# Tuning a minibinder against a clostridial glycosyl transferase

A histidine on one of the target's helices, with other histidines in nearby loops, marks one end of this binding site. From there the surface crosses a hydrophobic patch to the final helix. The target is a glycosyl transferase family 28 C-terminal domain-containing protein from Clostridia, possibly just one domain of it, and the binder was a 66-residue, three-helix miniprotein. Every structure and every effect on binding here was computed, not measured.

Target sequence: MIFVILGTHELEFKRLLKYLEDMDIKEKVVIQSGNTQFSSEKYEIIPFLSQSDFDKYIDESELIITHGGVGSILTGLKHNKKVITMARLSKYNEHNDDHQLEICNKLSKEGYTINCTDFESLKEAIYNYRDIELKPYIFNNDELVNFIDETIKNI

Starting binder: MDMSKFTEEEKKELRKIAARAFKIAFGSDGSDYIANIIENKLDDDDLGDNMDFILREYYETRGLRQ

Here is the predicted structure of the unmutated complex.
């Protein structure tokens, strides 16, 4: 299964969904669309998911395709999923600025994710992701808990 | 997380927490660059989503499942 995450930003991200609609993807595709209005002939579109359903689709996925949100990217990496990113861009009125592209470019340059910027790069990534080696992400849960505990104590 | 309930001073502190949590979790050569984006460029919706991730990892690790 391929799980697609557009995030919850108020602006629409139709460009990603249009690219996917124009592909012949053989795998099951589930799309968390957020505030993006889109009708698909091919794919399951669910605007908002409960946390349990979101976690279920993460676990069932072989590939995650996501906007450039740090939370969704880290969730995919923590669960040892291959992650394709497409940043929301201000020129398409998908976000107020281009900070998502800065994040996507950095993570792909470091070897953690596959960054895509157009239809052809996305198509290539979806076709080839099984053959692309990516760095494993090691999440430091204990150190995170210690930091949050210290932060709560000092409030 | 609904950021509308926080003052601007509180949101500034949450951005610092989110940025530092990212550096701790992701400890690679790129972490300072992305942490700076988190602290200085995330809007309220993106910050809320990032805080939800952090709190979920905190809760799951601290004592109920691990």
């Amino acid at each position: 299964m391929i799980f697609v995450i557009l995030g919850t930003h108020e602006l629409e991200f139709k460009r990603l969904l249009k690219y996917l609609e124009d592909m012949d993807i053989k795998e099951k595709v589930v799309i968390q669309s957020g505030n993006t209005q889109f009708s698909s002939e091919k794919y399951e579109i669910i605007p908002f998911l409960s946390q349990s359903d979101f976690d279920k689709y993460i676990d069932e996925s072989e590939l995650i395709i996501t906007h450039g949100g740090v939370g969704s990217i880290l969730t995919g990496l923590k669960h040892n999923k291959k992650v394709i990113t497409m940043a929301r861009l201000s020129k398409y009125n998908e976000h107020n600025d281009d900070h998502q592209l800065e994040i996507c470019n950095k993570l792909s340059k470091e070897g953690y994710t596959i960054n895509c910027t157009d239809f052809e790069s996305l198509k290539e990534a979806i076709y080839n992701y099984r053959d692309i080696e990516l760095k494993p992400y090691i999440f430091n849960n204990d150190e995170l808990v210690n930091f949050i505990d210290e932060t709560i104590k000092n409030i | 997380m609904d950021m509308s309930k926080f003052t601007e001073e509180e949101k500034k502190e949450l951005r610092k927490i989110a940025a530092r949590a990212f550096k701790i979790a992701f400890g690679s050569d790129g972490s300072d660059y992305i942490a700076n984006i988190i602290e200085n460029k995330l809007d309220d919706d993106d910050l809320g989503d990032n805080m939800d991730f952090i709190l979920r990892e905190y809760y799951e690790t601290r004592g109920l499942r691990q």

Each design mutated the current lead, the best binder up to that point, and was compared with it.

## 1. D49E

For the D49E variant, the interface was predicted to bind better. On binder helix 3, Asp49 had hydrogen-bonded to the target's Thr8. Glutamate kept that bond, added bonds to the Thr8 backbone and His67, and rested against Gly7. Its extra methylene probably let the carboxylate reach further into these polar loops. This became the current lead.

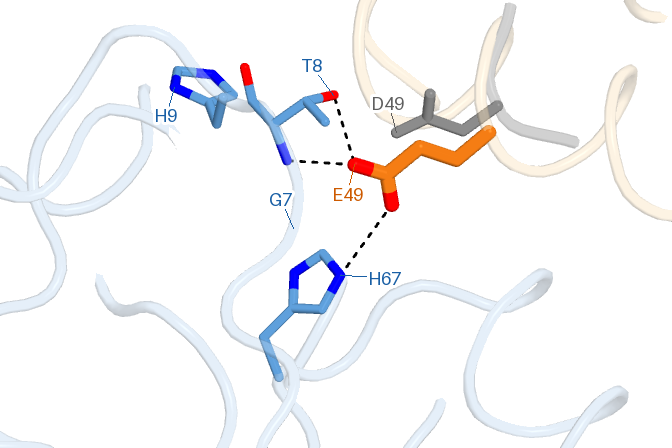
D49E near the target's Gly7, Thr8, His9 and His67, with the old side chain gray, the new one orange and target residues blue. Throughout, dashed lines are the polar contacts of just the one model drawn; some don't hold up in repeat predictions, and the text doesn't count them.

## 2. I37V and E57Q

Together, I37V and E57Q seemed to raise the predicted affinity. On helix 2, valine kept isoleucine's contacts with the target's His99, Glu102 and Ile103. On helix 3, glutamine traded glutamate's salt bridge with the target's Lys78 for a hydrogen bond, stayed against Phe139 and lost a bond to Asn141. The contacts offered no clear reason for the gain, and neither mutation could claim it alone. Both were carried forward.

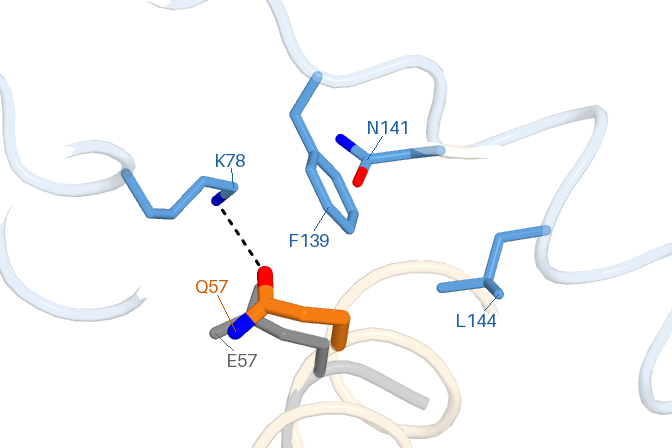
E57Q with the target's Lys78, Phe139, Asn141 and Leu144.

## 3. S28P, N50F and R56E

The S28P, N50F and R56E variant was expected to bind about as well as the current lead. Proline at loop position 28 lost serine's faint contact with the target's Tyr112. On helix 3, Phe50 extended asparagine's contact with the target's Val70 to Leu74, while Glu56 replaced a salt bridge to the target's Asp55 with a pairing of like charges. Better packing and poorer electrostatics may have cancelled. None was kept.

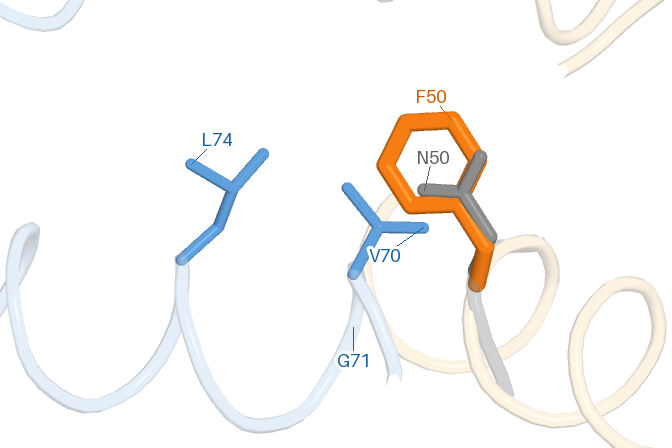
N50F with the target's Val70, Gly71 and Leu74.

## 4. N50L

With N50L alone, the modelled interface bound better. Leucine lay against the target's Val70 as asparagine had, but a hydrocarbon plausibly suited that greasy neighbor better than an amide. Elsewhere, the binder's Phe26 gained contact with the target's Leu74 and a backbone hydrogen bond to Tyr137. Leu50 joined the current lead.

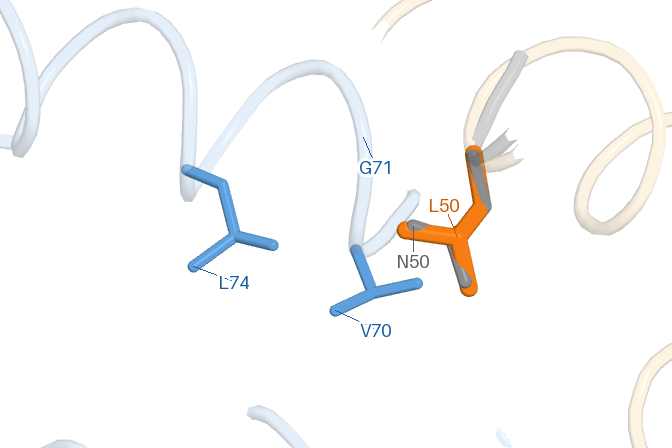
N50L beside the target's Val70, Gly71 and Leu74.

## 5. A21G, D45N and F53H

A21G, D45N and F53H appeared to lower the predicted affinity. On helix 1, glycine only grazed the target's Phe147, where alanine had sat snugly. On helix 3, Asn45 kept aspartate's contact with the target's His9. His53 stayed against the target's Leu74 and Lys78 and hydrogen-bonded to Thr75, but lost phenylalanine's contact with Phe139. Thinner hydrophobic packing or glycine's weak helix propensity could have been responsible. The set was dropped.

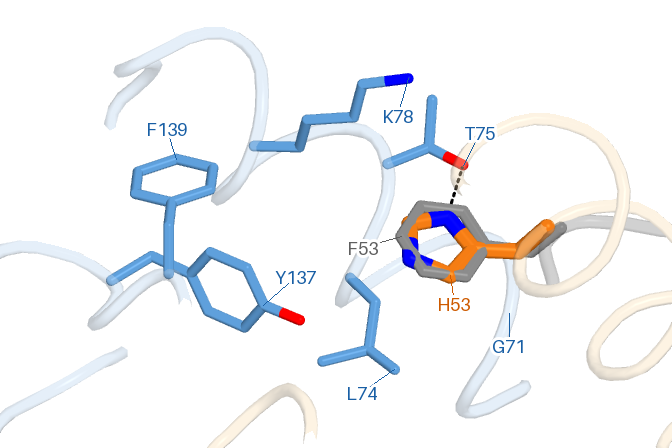
F53H among the target's Gly71, Leu74, Thr75, Lys78, Tyr137 and Phe139.

## 6. G27P and D29P

The G27P and D29P variant was predicted to match the current lead in binding. In the loop after helix 1, Pro27 settled against the target's Asn140, which glycine had only brushed. Pro29 removed an aspartate from beside the target's like-charged Glu110. However, the binder's Phe26 lost its hold on the target's Leu74 and Tyr137 backbone bond, perhaps offsetting any benefit. The lead stayed.

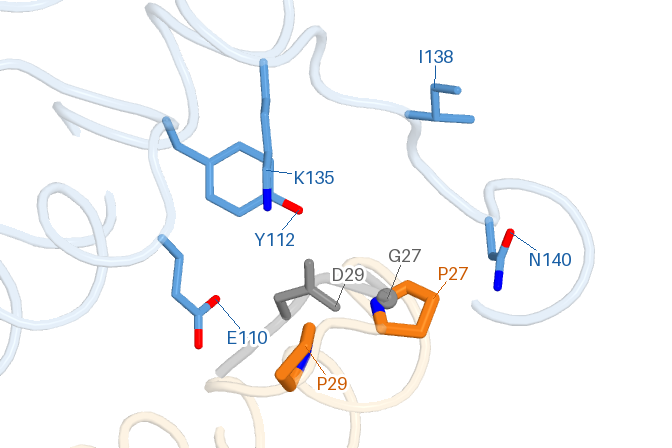
G27P and D29P with the target's Glu110, Tyr112, Lys135, Ile138 and Asn140.

## 7. I24V

For I24V, the computed interface bound no differently. On helix 1, isoleucine had touched the target's Glu143 and Phe147, and the shorter valine reached only Phe147. The Glu143 contact apparently mattered little. The lead kept isoleucine.

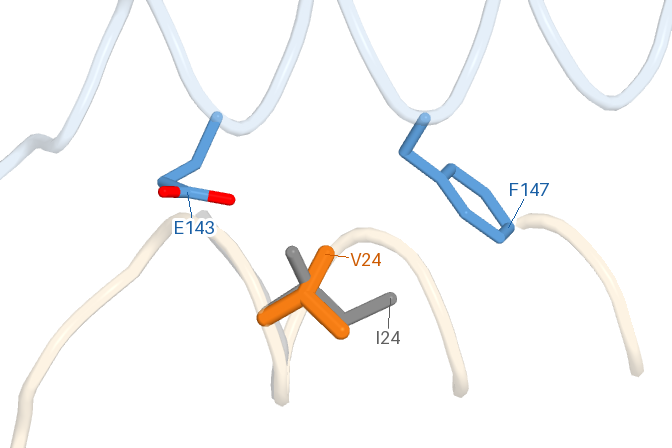
I24V with the target's Glu143 and Phe147.

## 8. G30N

G30N seemed to leave the predicted affinity where it was. At the start of helix 2, asparagine leaned on the target's Lys106 and Glu110, which glycine had scarcely reached. Touching these flexible, charged side chains without a hydrogen bond probably offered little. It was not kept.

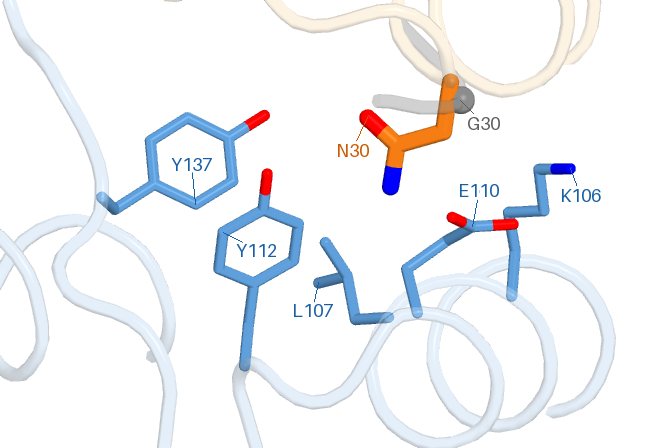
G30N near the target's Lys106, Leu107, Glu110, Tyr112 and Tyr137.

## 9. D29P

The D29P variant was likely, by the prediction, to bind about as well as the current lead. This loop proline removed the like-charge pairing with the target's Glu110 and left only a glancing contact. The repulsion may have been mild, perhaps screened by water. Asp29 stayed.

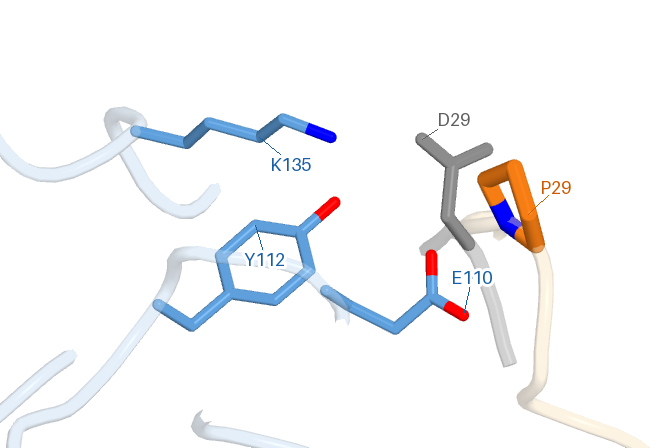
D29P with the target's Glu110, Tyr112 and Lys135.

## 10. R20Q, F26Y and G27P

With R20Q, F26Y and G27P, the interface was predicted to bind better. On helix 1, glutamine lay against the target's Phe147 as arginine had. In the following loop, Tyr26 kept phenylalanine's contacts with the target's Tyr137 and Phe139, gave up Leu74 and added a hydrogen bond to Asn141. Pro27 skimmed the target's Tyr137, Ile138 and Asn140, where glycine had brushed only the last.

Tyrosine's hydroxyl suits a boundary between aromatic and polar residues, and proline may have stiffened the loop, though no design isolated either effect. All three mutations entered the current lead.

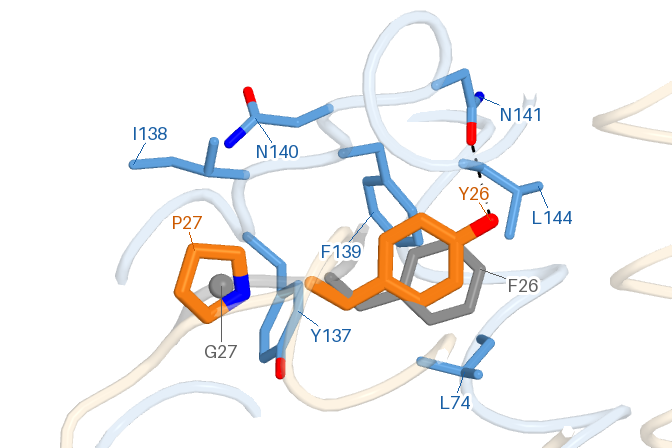
F26Y and G27P with the target's Leu74, Tyr137, Ile138, Phe139, Asn140, Asn141 and Leu144.

## 11. D45E

D45E appeared to leave the modelled affinity unchanged. Early in helix 3, glutamate rested on the target's His9 just as aspartate had, and its extra length found no new partner. It was not adopted.

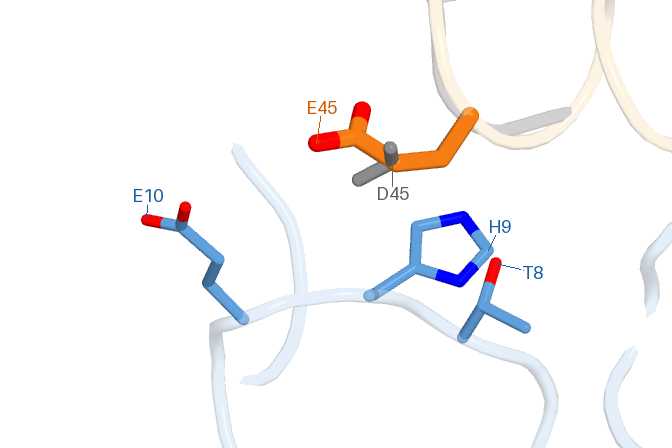
D45E beside the target's Thr8, His9 and Glu10.

## 12. D46Q

The D46Q variant was predicted to bind far less avidly than the current lead. On helix 3, Asp46 had hydrogen-bonded to the target's His9, His99 and Gln100. Glutamine kept the latter two and swapped His9 for His95. Farther away, the binder's Tyr26 and Ser28 lost bonds to the target's Asn141 and Tyr137, respectively. The longer side chain may have fitted this polar pocket only by shifting the binder. Asp46 stayed.

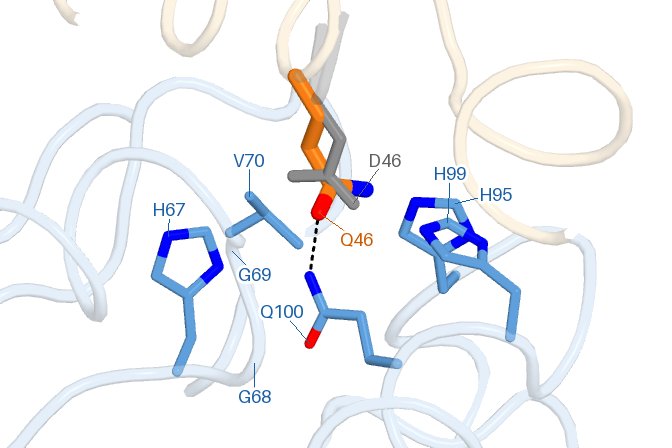
D46Q among the target's His67, Gly68, Gly69, Val70, His95, His99 and Gln100.

## 13. F22L and D45N

For F22L with D45N, the modelled interface bound no differently. On helix 1, leucine only brushed the target's Leu74 and Tyr137, whereas phenylalanine had pressed against Leu74. On helix 3, Asn45 preserved the contact with the target's His9. Neither the ring at 22 nor the charge at 45 looked essential. The lead was unchanged.

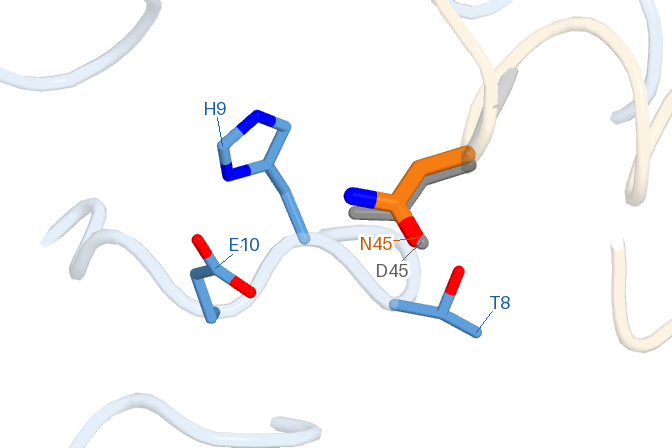
D45N near the target's Thr8, His9 and Glu10.

## 14. P27S, D46L and Q57L

P27S, D46L and Q57L seemed to leave the predicted affinity far lower. In the loop, Ser27 retained only proline's faint contact with the target's Asn140. On helix 3, Leu46 lost aspartate's hydrogen bonds and sat loosely among the target's histidines. Leu57 touched the target's Lys78 and Leu144 but lost glutamine's bond to Asn141. A hydrocarbon in the polar pocket was a plausible cause, although the other mutations may have contributed. All were discarded.

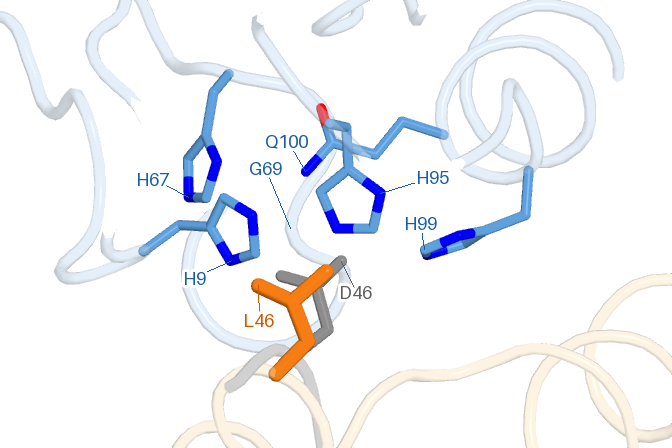
D46L with the target's His9, His67, Gly69, His95, His99 and Gln100.

## 15. F22W and L50A

The F22W and L50A variant was expected to bind far less avidly than the current lead. On helix 1, tryptophan kept phenylalanine's contact with the target's Leu74, reached Val70 and hydrogen-bonded to Tyr137. On helix 3, Ala50 nearly lost leucine's contact with Val70, and the neighboring Glu49 lost a bond to the target's Thr8. The bulky ring may have crowded the interface, or alanine may have left a gap. Neither was kept.

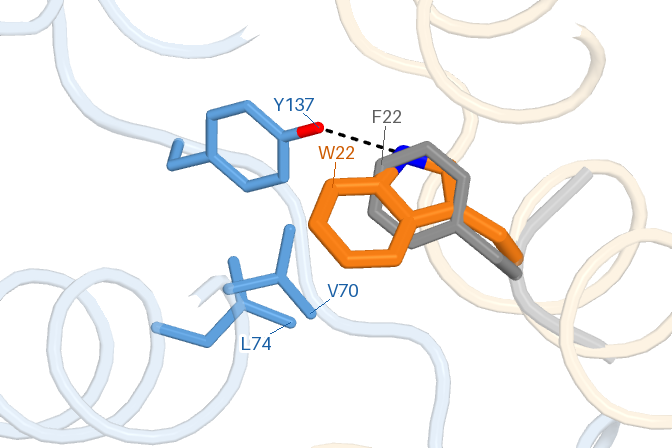
F22W with the target's Val70, Leu74 and Tyr137.

## 16. F53Y and Y58F

With F53Y and Y58F, both on helix 3, the computed interface bound worse. Tyr53 kept the target's Leu74 and Thr75 but lost Lys78 and Phe139. Phe58 still lay against the target's Val145 and Ile148 but lost tyrosine's bond to Asp149. The binder's Tyr26 also lost its hydrogen bonds. Adding a hydroxyl in a largely hydrophobic spot and removing one that had a partner could each have hurt. The lead stayed.

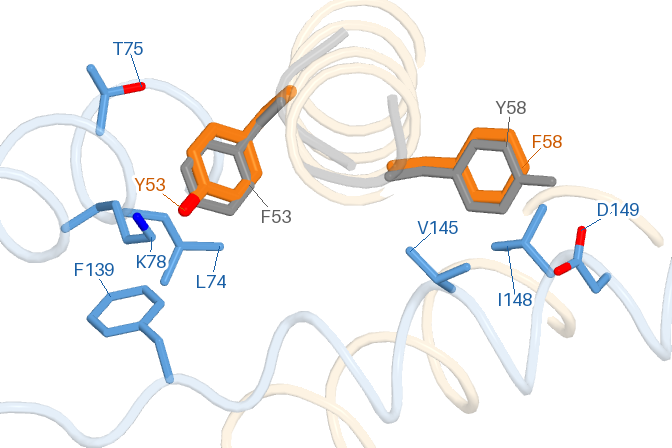
F53Y and Y58F with the target's Leu74, Thr75, Lys78, Phe139, Val145, Ile148 and Asp149.

## 17. D46N

D46N appeared to leave the predicted affinity where it was. On helix 3, asparagine kept aspartate's bond to the target's Gln100 and bonded to His95 instead of His9 and His99. Set beside the glutamine and leucine designs, this suggested that a short, polar side chain mattered more than charge. The lead retained aspartate.

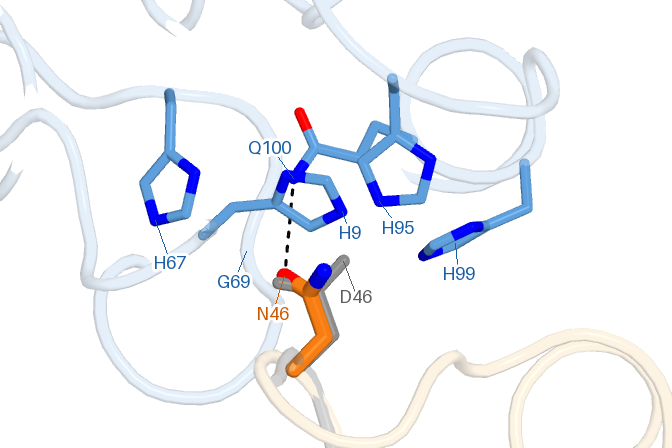
D46N among the target's His9, His67, Gly69, His95, His99 and Gln100.

## The final binder

Design 10 was the best overall, carrying R20Q, F26Y, G27P, I37V, D49E, N50L and E57Q. It was predicted to bind far better than the starting binder, with a confidently modelled interface.

Final binder: MDMSKFTEEEKKELRKIAAQAFKIAYPSDGSDYIANVIENKLDDDDLGELMDFILRQYYETRGLRQ

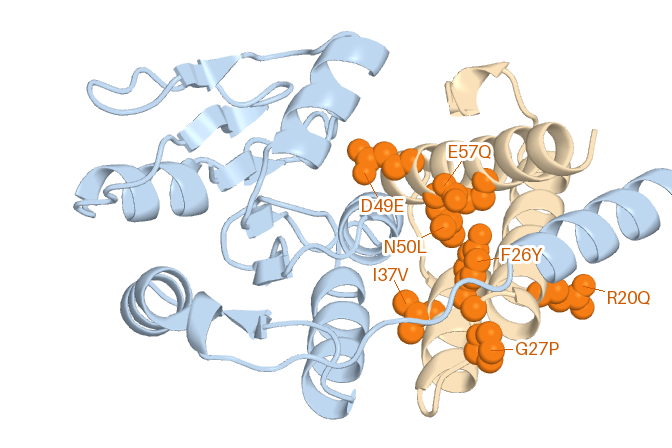
The final complex, with the target pale blue, the binder pale orange and side chains that differ from the start as orange spheres.

## What this target wants

At the histidine-rich end, the predictions favored a short, polar side chain at binder position 46, either aspartate or asparagine, and glutamate at 49 to reach the target's Thr8 and His67. In the middle, they favored leucine at 50 against the target's Val70. The best design also placed Phe53 over the target's Leu74 and Phe139.

Winning combinations brought in the binder's Val37 and Pro27, along with Tyr26 and Gln57, both bonded to the target's Asn141. Along the target's final helix, the binder retained Ala21 against Phe147 and Tyr58 bonded to Asp149. Binder positions 24, 29, 30 and 45 tolerated the substitutions tried, without predicted gain.

The clearest thing to avoid was glutamine at 46. The predictions also disfavored combinations containing leucine at 46, histidine or tyrosine at 53, or tryptophan at 22 with alanine at 50. Throughout, a side chain's size and polarity seemed a better guide than simply adding contacts.